Substitutions in a minibinder against Bacillus subtilis single-stranded DNA-binding protein B

Target, single-stranded DNA-binding protein B: MFNQVMLVGRLTKDPDLRYTSAGAAVAHVTLAVNRSFKNASGEIEADYVNCTLWRKTAENTALYCQKGSLVGVSGRIQTRSYENEEGVNVYVTEVLADTVRFMDPKPREKAAD

Starting minibinder, 74 residues: SNYEQNVLDFMKEMYDLAKKTGDLNLKYQFFELLEESGIPFSPADKKPEDVKSIDDFLSFMKKVIEELEERIEQ

This is the structural model for those sequences.
């Protein structure tokens, strides 16, 4: 069995760092990954990939990254499900990140800077 | 610099994945990484279209990795 994903892309928004009731850091980010070809209008489209980050990875991404930051993600495809209010199972596919590497030559800007 | 070391480490991970899987489509992410990170490579006009086999891709990646390692050591 084999499940591996590697992506290079840019964050679509600032990371939103949260903590579970058990105290574990979690962040959900969306990575814009450019396609390798132009569409009929001559533009490069992106795939928007949802990634879940845990613990140190979540904290470090929130600390060092912002909207537009260039990152490399290594991880795996993960699915999860829940039952909505109408009793229907809803399935979500995401990347569970093992590592996030901060590859942007421009450092994060602080709001007061 | 710290960002260049992070790029180098990620390139090595990409190399290992490409070697393990034989997946030539990884070349598109590798070239995007080069463009977005600003890491110089030789020849500077090389494009994904110039890489037509997994062996060519592995050789190219290894060359870029070695050049970046040398640059960081200075």
């Amino acid at each position: 069995m084999f499940n591996q994903v590697m992506l290079v892309g840019r964050l679509t928004k600032d990371p939103d760092l949260r903590y579970t009731s058990a105290g574990a850091a979690v962040a959900h980010v969306t990575l814009a990954v450019n396609r390798s070809f132009k569409n009929a209008s001559g533009e490069i489209e992106a795939d928007y990939v949802n990634c879940t980050l845990w613990r140190k990875t979540a904290e470090n991404t929130a600390l060092y990254c912002q909207k537009g930051s260039l990152v490399g993600v290594s991880g795996r495809i993960q699915t999860r499900s829940y039952e909505n209010e109408e009793g229907v199972n809803v399935y979500v596919t995401e990347v569970l990140a093992d590592t996030v590497r901060f590859m942007d030559p421009k450092p994060r800007e602080k709001a007061a800077d | 610099s710290n960002y260049e070391q992070n790029v180098l480490d990620f390139m090595k991970e990409m190399y290992d994945l490409a070697k393990k899987t034989g997946d030539l489509n990884l070349k598109y992410q590798f070239f995007e990484l080069l463009e977005e990170s600003g890491i110089p490579f030789s020849p500077a006009d090389k494009k994904p279209e110039d890489v037509k086999s997994i062996d060519d891709f592995l050789s190219f990646m290894k060359k870029v990795i070695e050049e970046l390692e040398e640059r960081i050591e200075q």

The site lay across the target's strands, where M6, V8, G72 and V73 formed a nonpolar patch with the loop residue M103. Around it were the target's charged R10 and R101, polar Q4, N34 and S74, and aromatic F2. The binder met this surface with helices 1 and 2. All binding verdicts here rest on predicted interface quality; structures and outcomes alike were computed, not measured.

Each candidate was made from the baseline, meaning the best design so far, and compared with it.

1. N2→D + R71→Q ranked worse than the starting design. Neither binder position, in the opening loop and helix 3 respectively, held a steady target contact before or after. Elsewhere, binder Y3, L17 and T21 lost their packing against target D104, Q4 and F2, respectively. The added net negative charge may have acted indirectly, but the contacts did not show how.

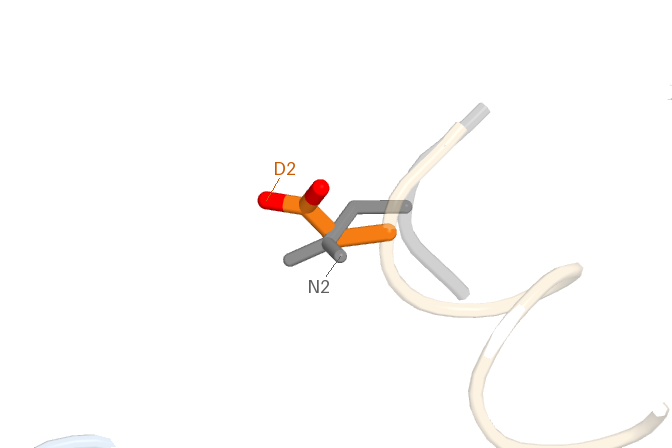
N2→D, with no target residue near enough to draw; close-ups show old side chains in gray, new ones in orange and target residues in blue. Here and below, any dashes link polar atoms that lie close in one sampled model; the text follows the consensus of the predictions, so the two can differ.

2. E13→H + T21→D, both in helix 1, was predicted to be severely damaging. Binder E13 had rested against target M6, hydrogen-bonded to S74 and formed a salt bridge with R101, while binder T21 had touched target F2. The candidate could not be placed reliably. A mostly neutral histidine would probably lose the salt bridge, and aspartate suits an aromatic neighbour poorly, so either could have contributed.

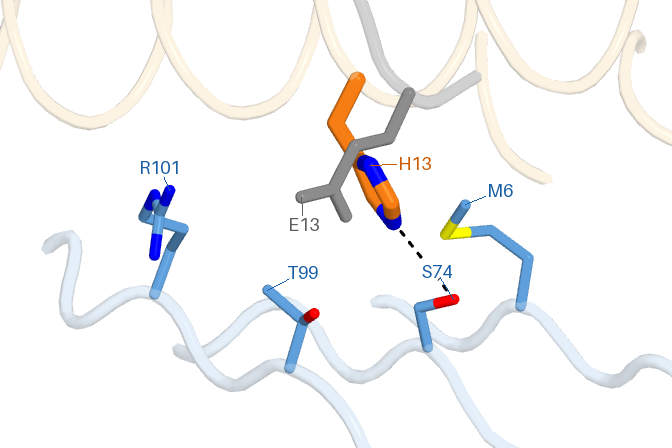
E13→H with target M6, S74, T99 and R101.

3. N6→Q + F10→E + E13→Q ranked far worse. In helix 1, F10 had covered the target's nonpolar patch, N6 had hydrogen-bonded to the backbone of target F102, and E13 had paired with target R101. No dependable arrangement emerged afterwards. Putting a carboxylate on a greasy surface was a likely cost, although the other substitutions also altered interface residues.

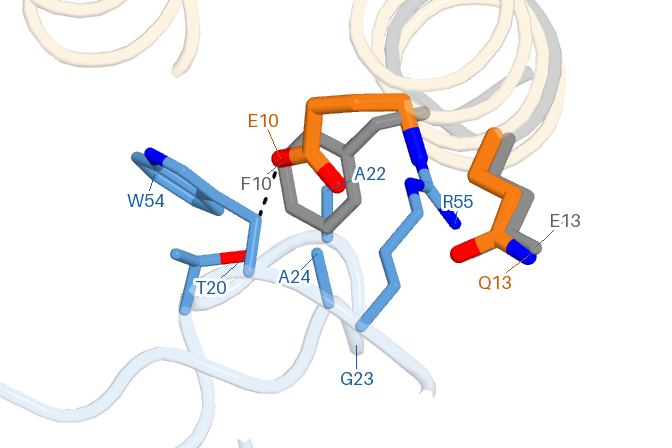
F10→E + E13→Q, with the old binder overlaid on the new pose, near target T20, A22, W54 and R55.

4. For E32→A + E36→K + P40→K, the ranking was worse. In helix 2, E32 had hydrogen-bonded to target N34, and E36 had formed a salt bridge with target R10 while leaning on L70. The binder's loop residue P40 had no lasting contact. The new placement was uncertain, but alanine cannot make that side-chain hydrogen bond, and lysine would be expected to repel R10.

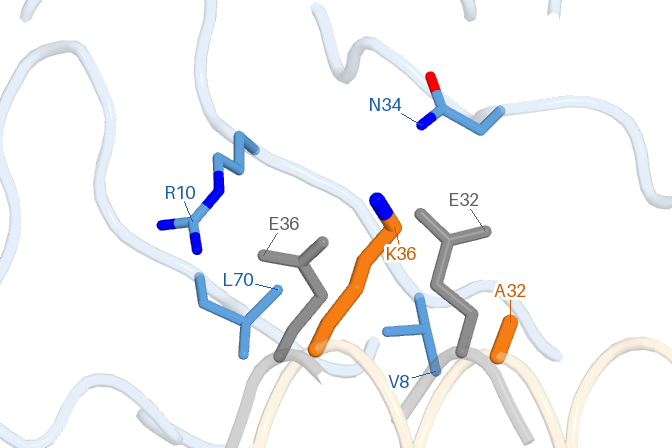
E36→K + E32→A with target V8, R10, N34 and L70.

5. L17→Y + K20→W was predicted to be tolerated, ranking about level, and was not kept. On helix 1, Y17 retained leucine's contact with target M6 but not Q4. W20 lay against target F2 as lysine had, while binder T21 lost its contact there. The larger rings apparently added nothing useful at this edge.

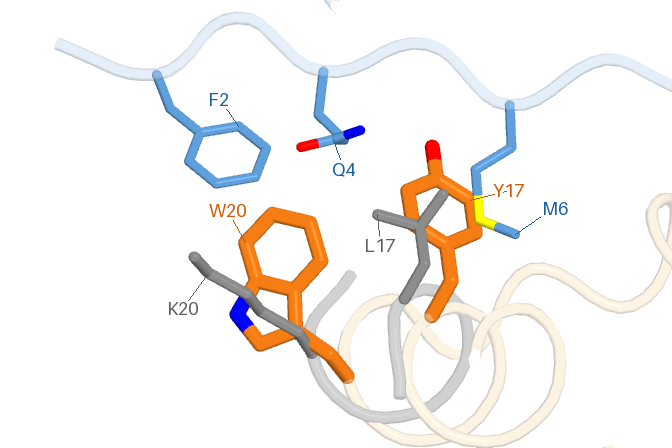
L17→Y + K20→W with target F2, Q4 and M6.

6. F10→V + Q29→M ranked worse. Valine still reached target M6 and M103, but not V8, G72, V73 or R101. Position 29 in helix 2 went from grazing target M6 and V8 to grazing S36. Binder D9 lost its salt bridge to target R101, and binder M14 and L17 lost packing, though N6 and Y28 gained contacts with target R101 and F37. Valine was probably too small for the patch, but it was not tested alone.

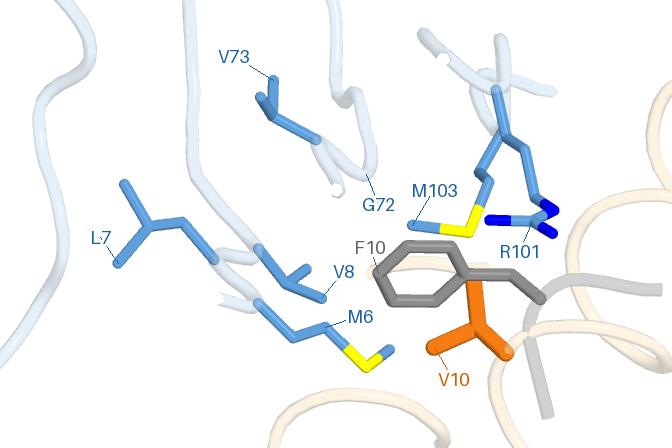
F10→V with target M6, V8, G72, V73, R101 and M103.

7. Y15→E + I39→V + D45→N left the ranking essentially unchanged, so the baseline stayed. Neither the old nor the new side chains, in helix 1 and loop positions, engaged the target steadily. Binder L17 and T21 lost contact with target Q4 and F2, as in candidate 1, suggesting that those losses alone did not explain that earlier decline.

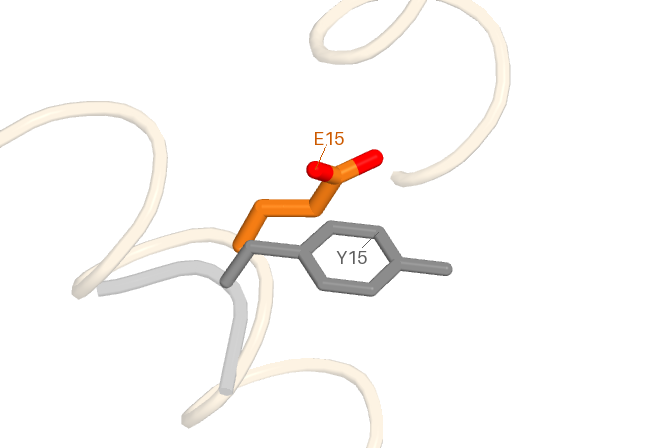
Y15→E, with no target residue close enough to show.

8. N6→Y + E13→I + E32→H was predicted to be strongly damaging. The original side chains had hydrogen-bonded to the target's F102 backbone, S74 and N34, respectively, and E13 had also paired with R101. The model found no convincing fit for the candidate. Disrupting polar contacts on both helices at once plausibly cost too much; isoleucine, for instance, offers neither charge nor a side-chain hydrogen bond.

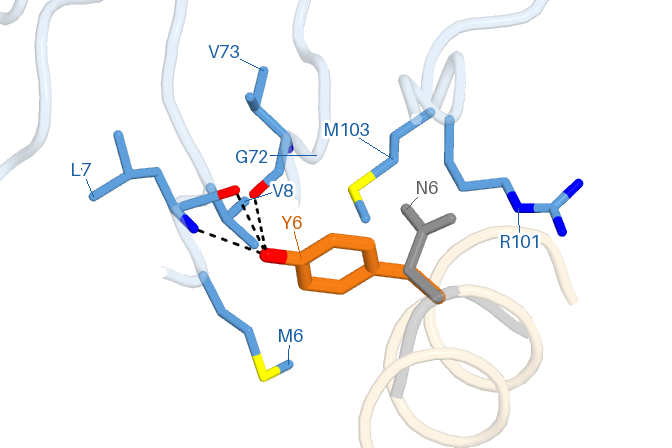
N6→Y, with the old binder superimposed on the new pose, beside target M6, V8, R101 and M103.

9. Y3→L + E13→W + E36→Y ranked far worse. Binder Y3 had lain along the target loop from M103 to P105, and the glutamates had paired with target R101 and R10. The new contacts could not be trusted. Neutral aromatic rings cannot replace salt bridges, which may explain the result, although the change at Y3 could also have mattered.

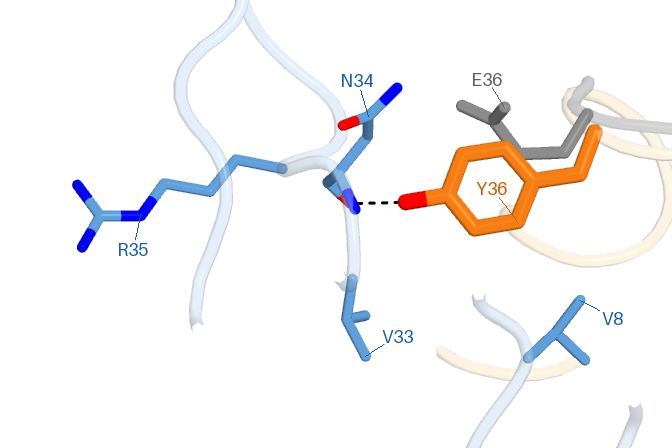
E36→Y, with the old binder overlaid on the new pose, near target V8, V33, N34 and R35.

10. K12→R + P43→S was predicted to be advantageous and became the baseline. Neither position, in helix 1 and a loop, contacted the target consistently in either form. However, binder L17 gained packing against target F2, and binder Q29 gained a hydrogen bond to the backbone of target V8. A small shift in how the helices sat could explain this, though neither substitution could be credited individually.

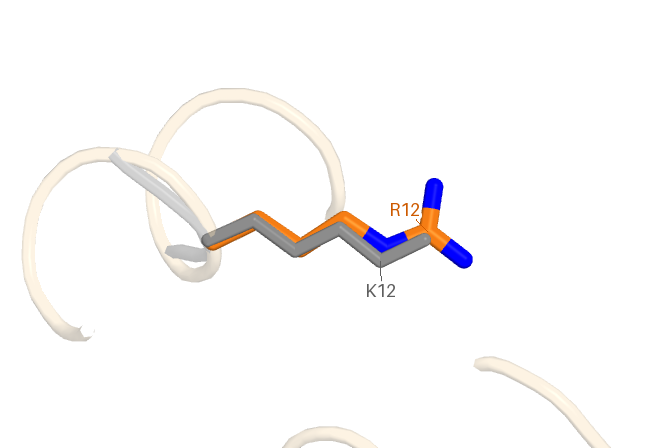
K12→R, with no target residue within drawing range.

11. L17→N + I39→V ranked slightly better, and both were carried forward. Leucine had touched target F2, Q4 and M6; asparagine kept the M6 contact and hydrogen-bonded to Q4. Binder L26 also reached target M6, while loop position 39 still had no steady contact. An amide may suit this partly polar edge, and I39→V had brought no evident gain as part of candidate 7.

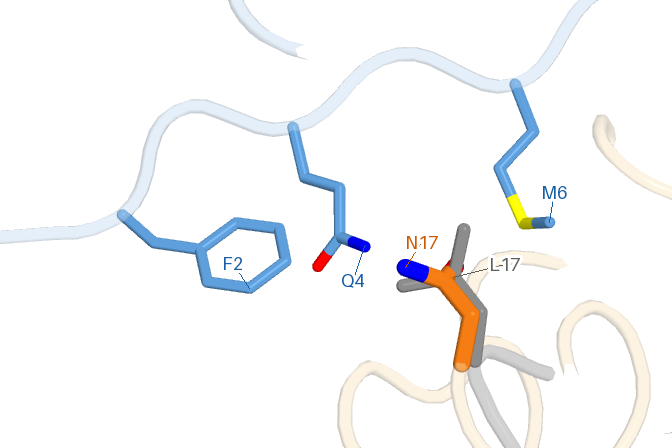
L17→N with target F2, Q4 and M6.

12. A slight advantage was predicted for D16→E + R71→K + E73→A, which became the baseline. Position 16 in helix 1 and positions 71 and 73 in helix 3 lacked steady target contacts before and after, so the interface offered no explanation. Glutamate and alanine generally favor helices more than the residues they replaced, which might have helped.

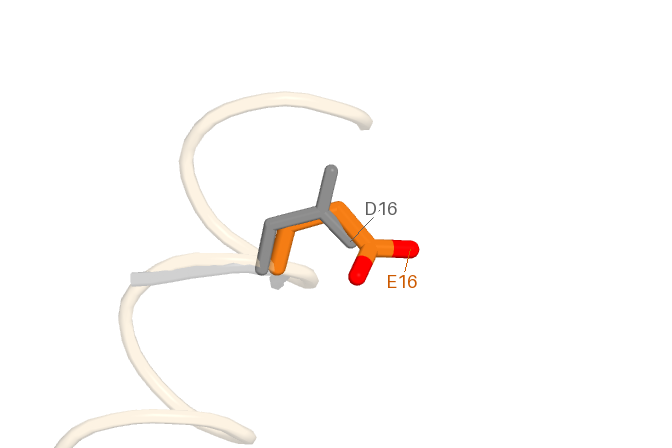
D16→E, with no target residue near enough to appear.

13. D45→N + P48→V was predicted to be tolerated, with no clear gain, and was not adopted. These binder loop positions made no persistent target contact either way. Binder Q29 picked up packing against target L7, evidently without much effect.

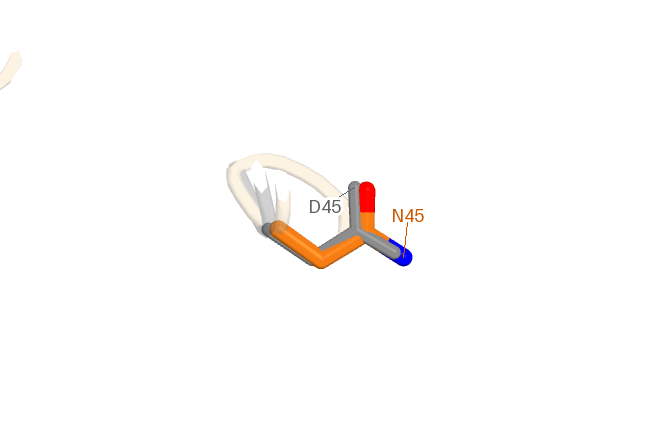
D45→N, with no target residue close enough to draw.

14. E4→M + D45→N + E66→A ranked slightly better and was kept. The positions lay in helix 1, a loop and helix 3, and none engaged the target steadily before or after. Each substitution removed a negative charge, but the contacts did not explain the gain. D45→N had already appeared in candidates 7 and 13 without evident benefit.

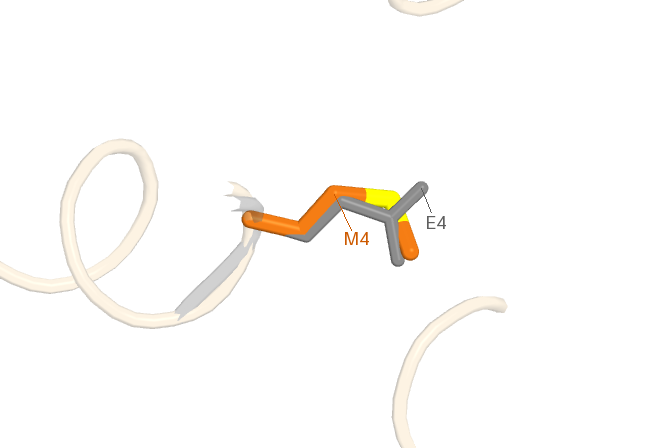
E4→M, with no target residue close enough to include.

Candidate 14 was the best overall and ranked far better than the start, with moderate confidence in its predicted interface. It carried E4→M + K12→R + D16→E + L17→N + I39→V + P43→S + D45→N + E66→A + R71→K + E73→A.

Final sequence: SNYMQNVLDFMREMYENAKKTGDLNLKYQFFELLEESGVPFSSANKKPEDVKSIDDFLSFMKKVIAELEEKIAQ

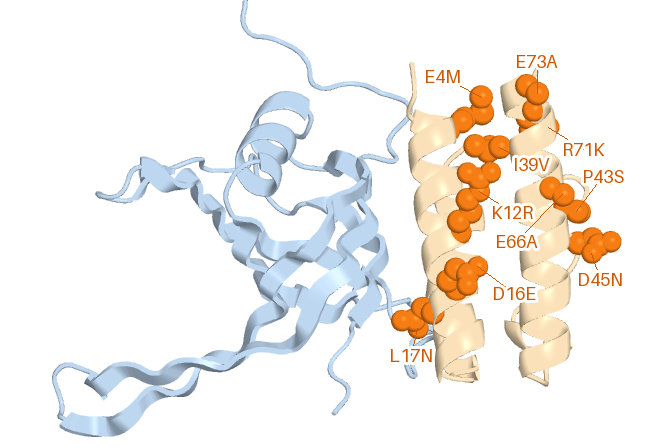
The final complex, with the target in pale blue, the binder in pale orange and side chains that differ from the start as orange spheres.

For this target, the predictions favored a large hydrophobic side chain, here phenylalanine, at binder position 10. Binder V7, M14, L26 and L33 joined it over target M6, V8 and M103, while binder Y3 lay along the target's M103 to P105 loop. Around that core, they favored acidic binder residues: D9 and E13 facing target R101, and E36 facing target R10. Binder N6, Q29 and E32 supplied hydrogen bonds to the target's F102 backbone, V8 backbone and N34. Binder position 17 accepted leucine, tyrosine or asparagine, although the N17 hydrogen bond to target Q4 was absent from the final model, as was that from E13 to target S74.

The predictions disfavored combinations that shrank or charged binder F10, or replaced E13 or E36, though none of these changes was isolated. Extra aromatic bulk near target F2 brought no predicted benefit. The gains came with the core and salt bridges left intact, mostly through substitutions outside the direct interface.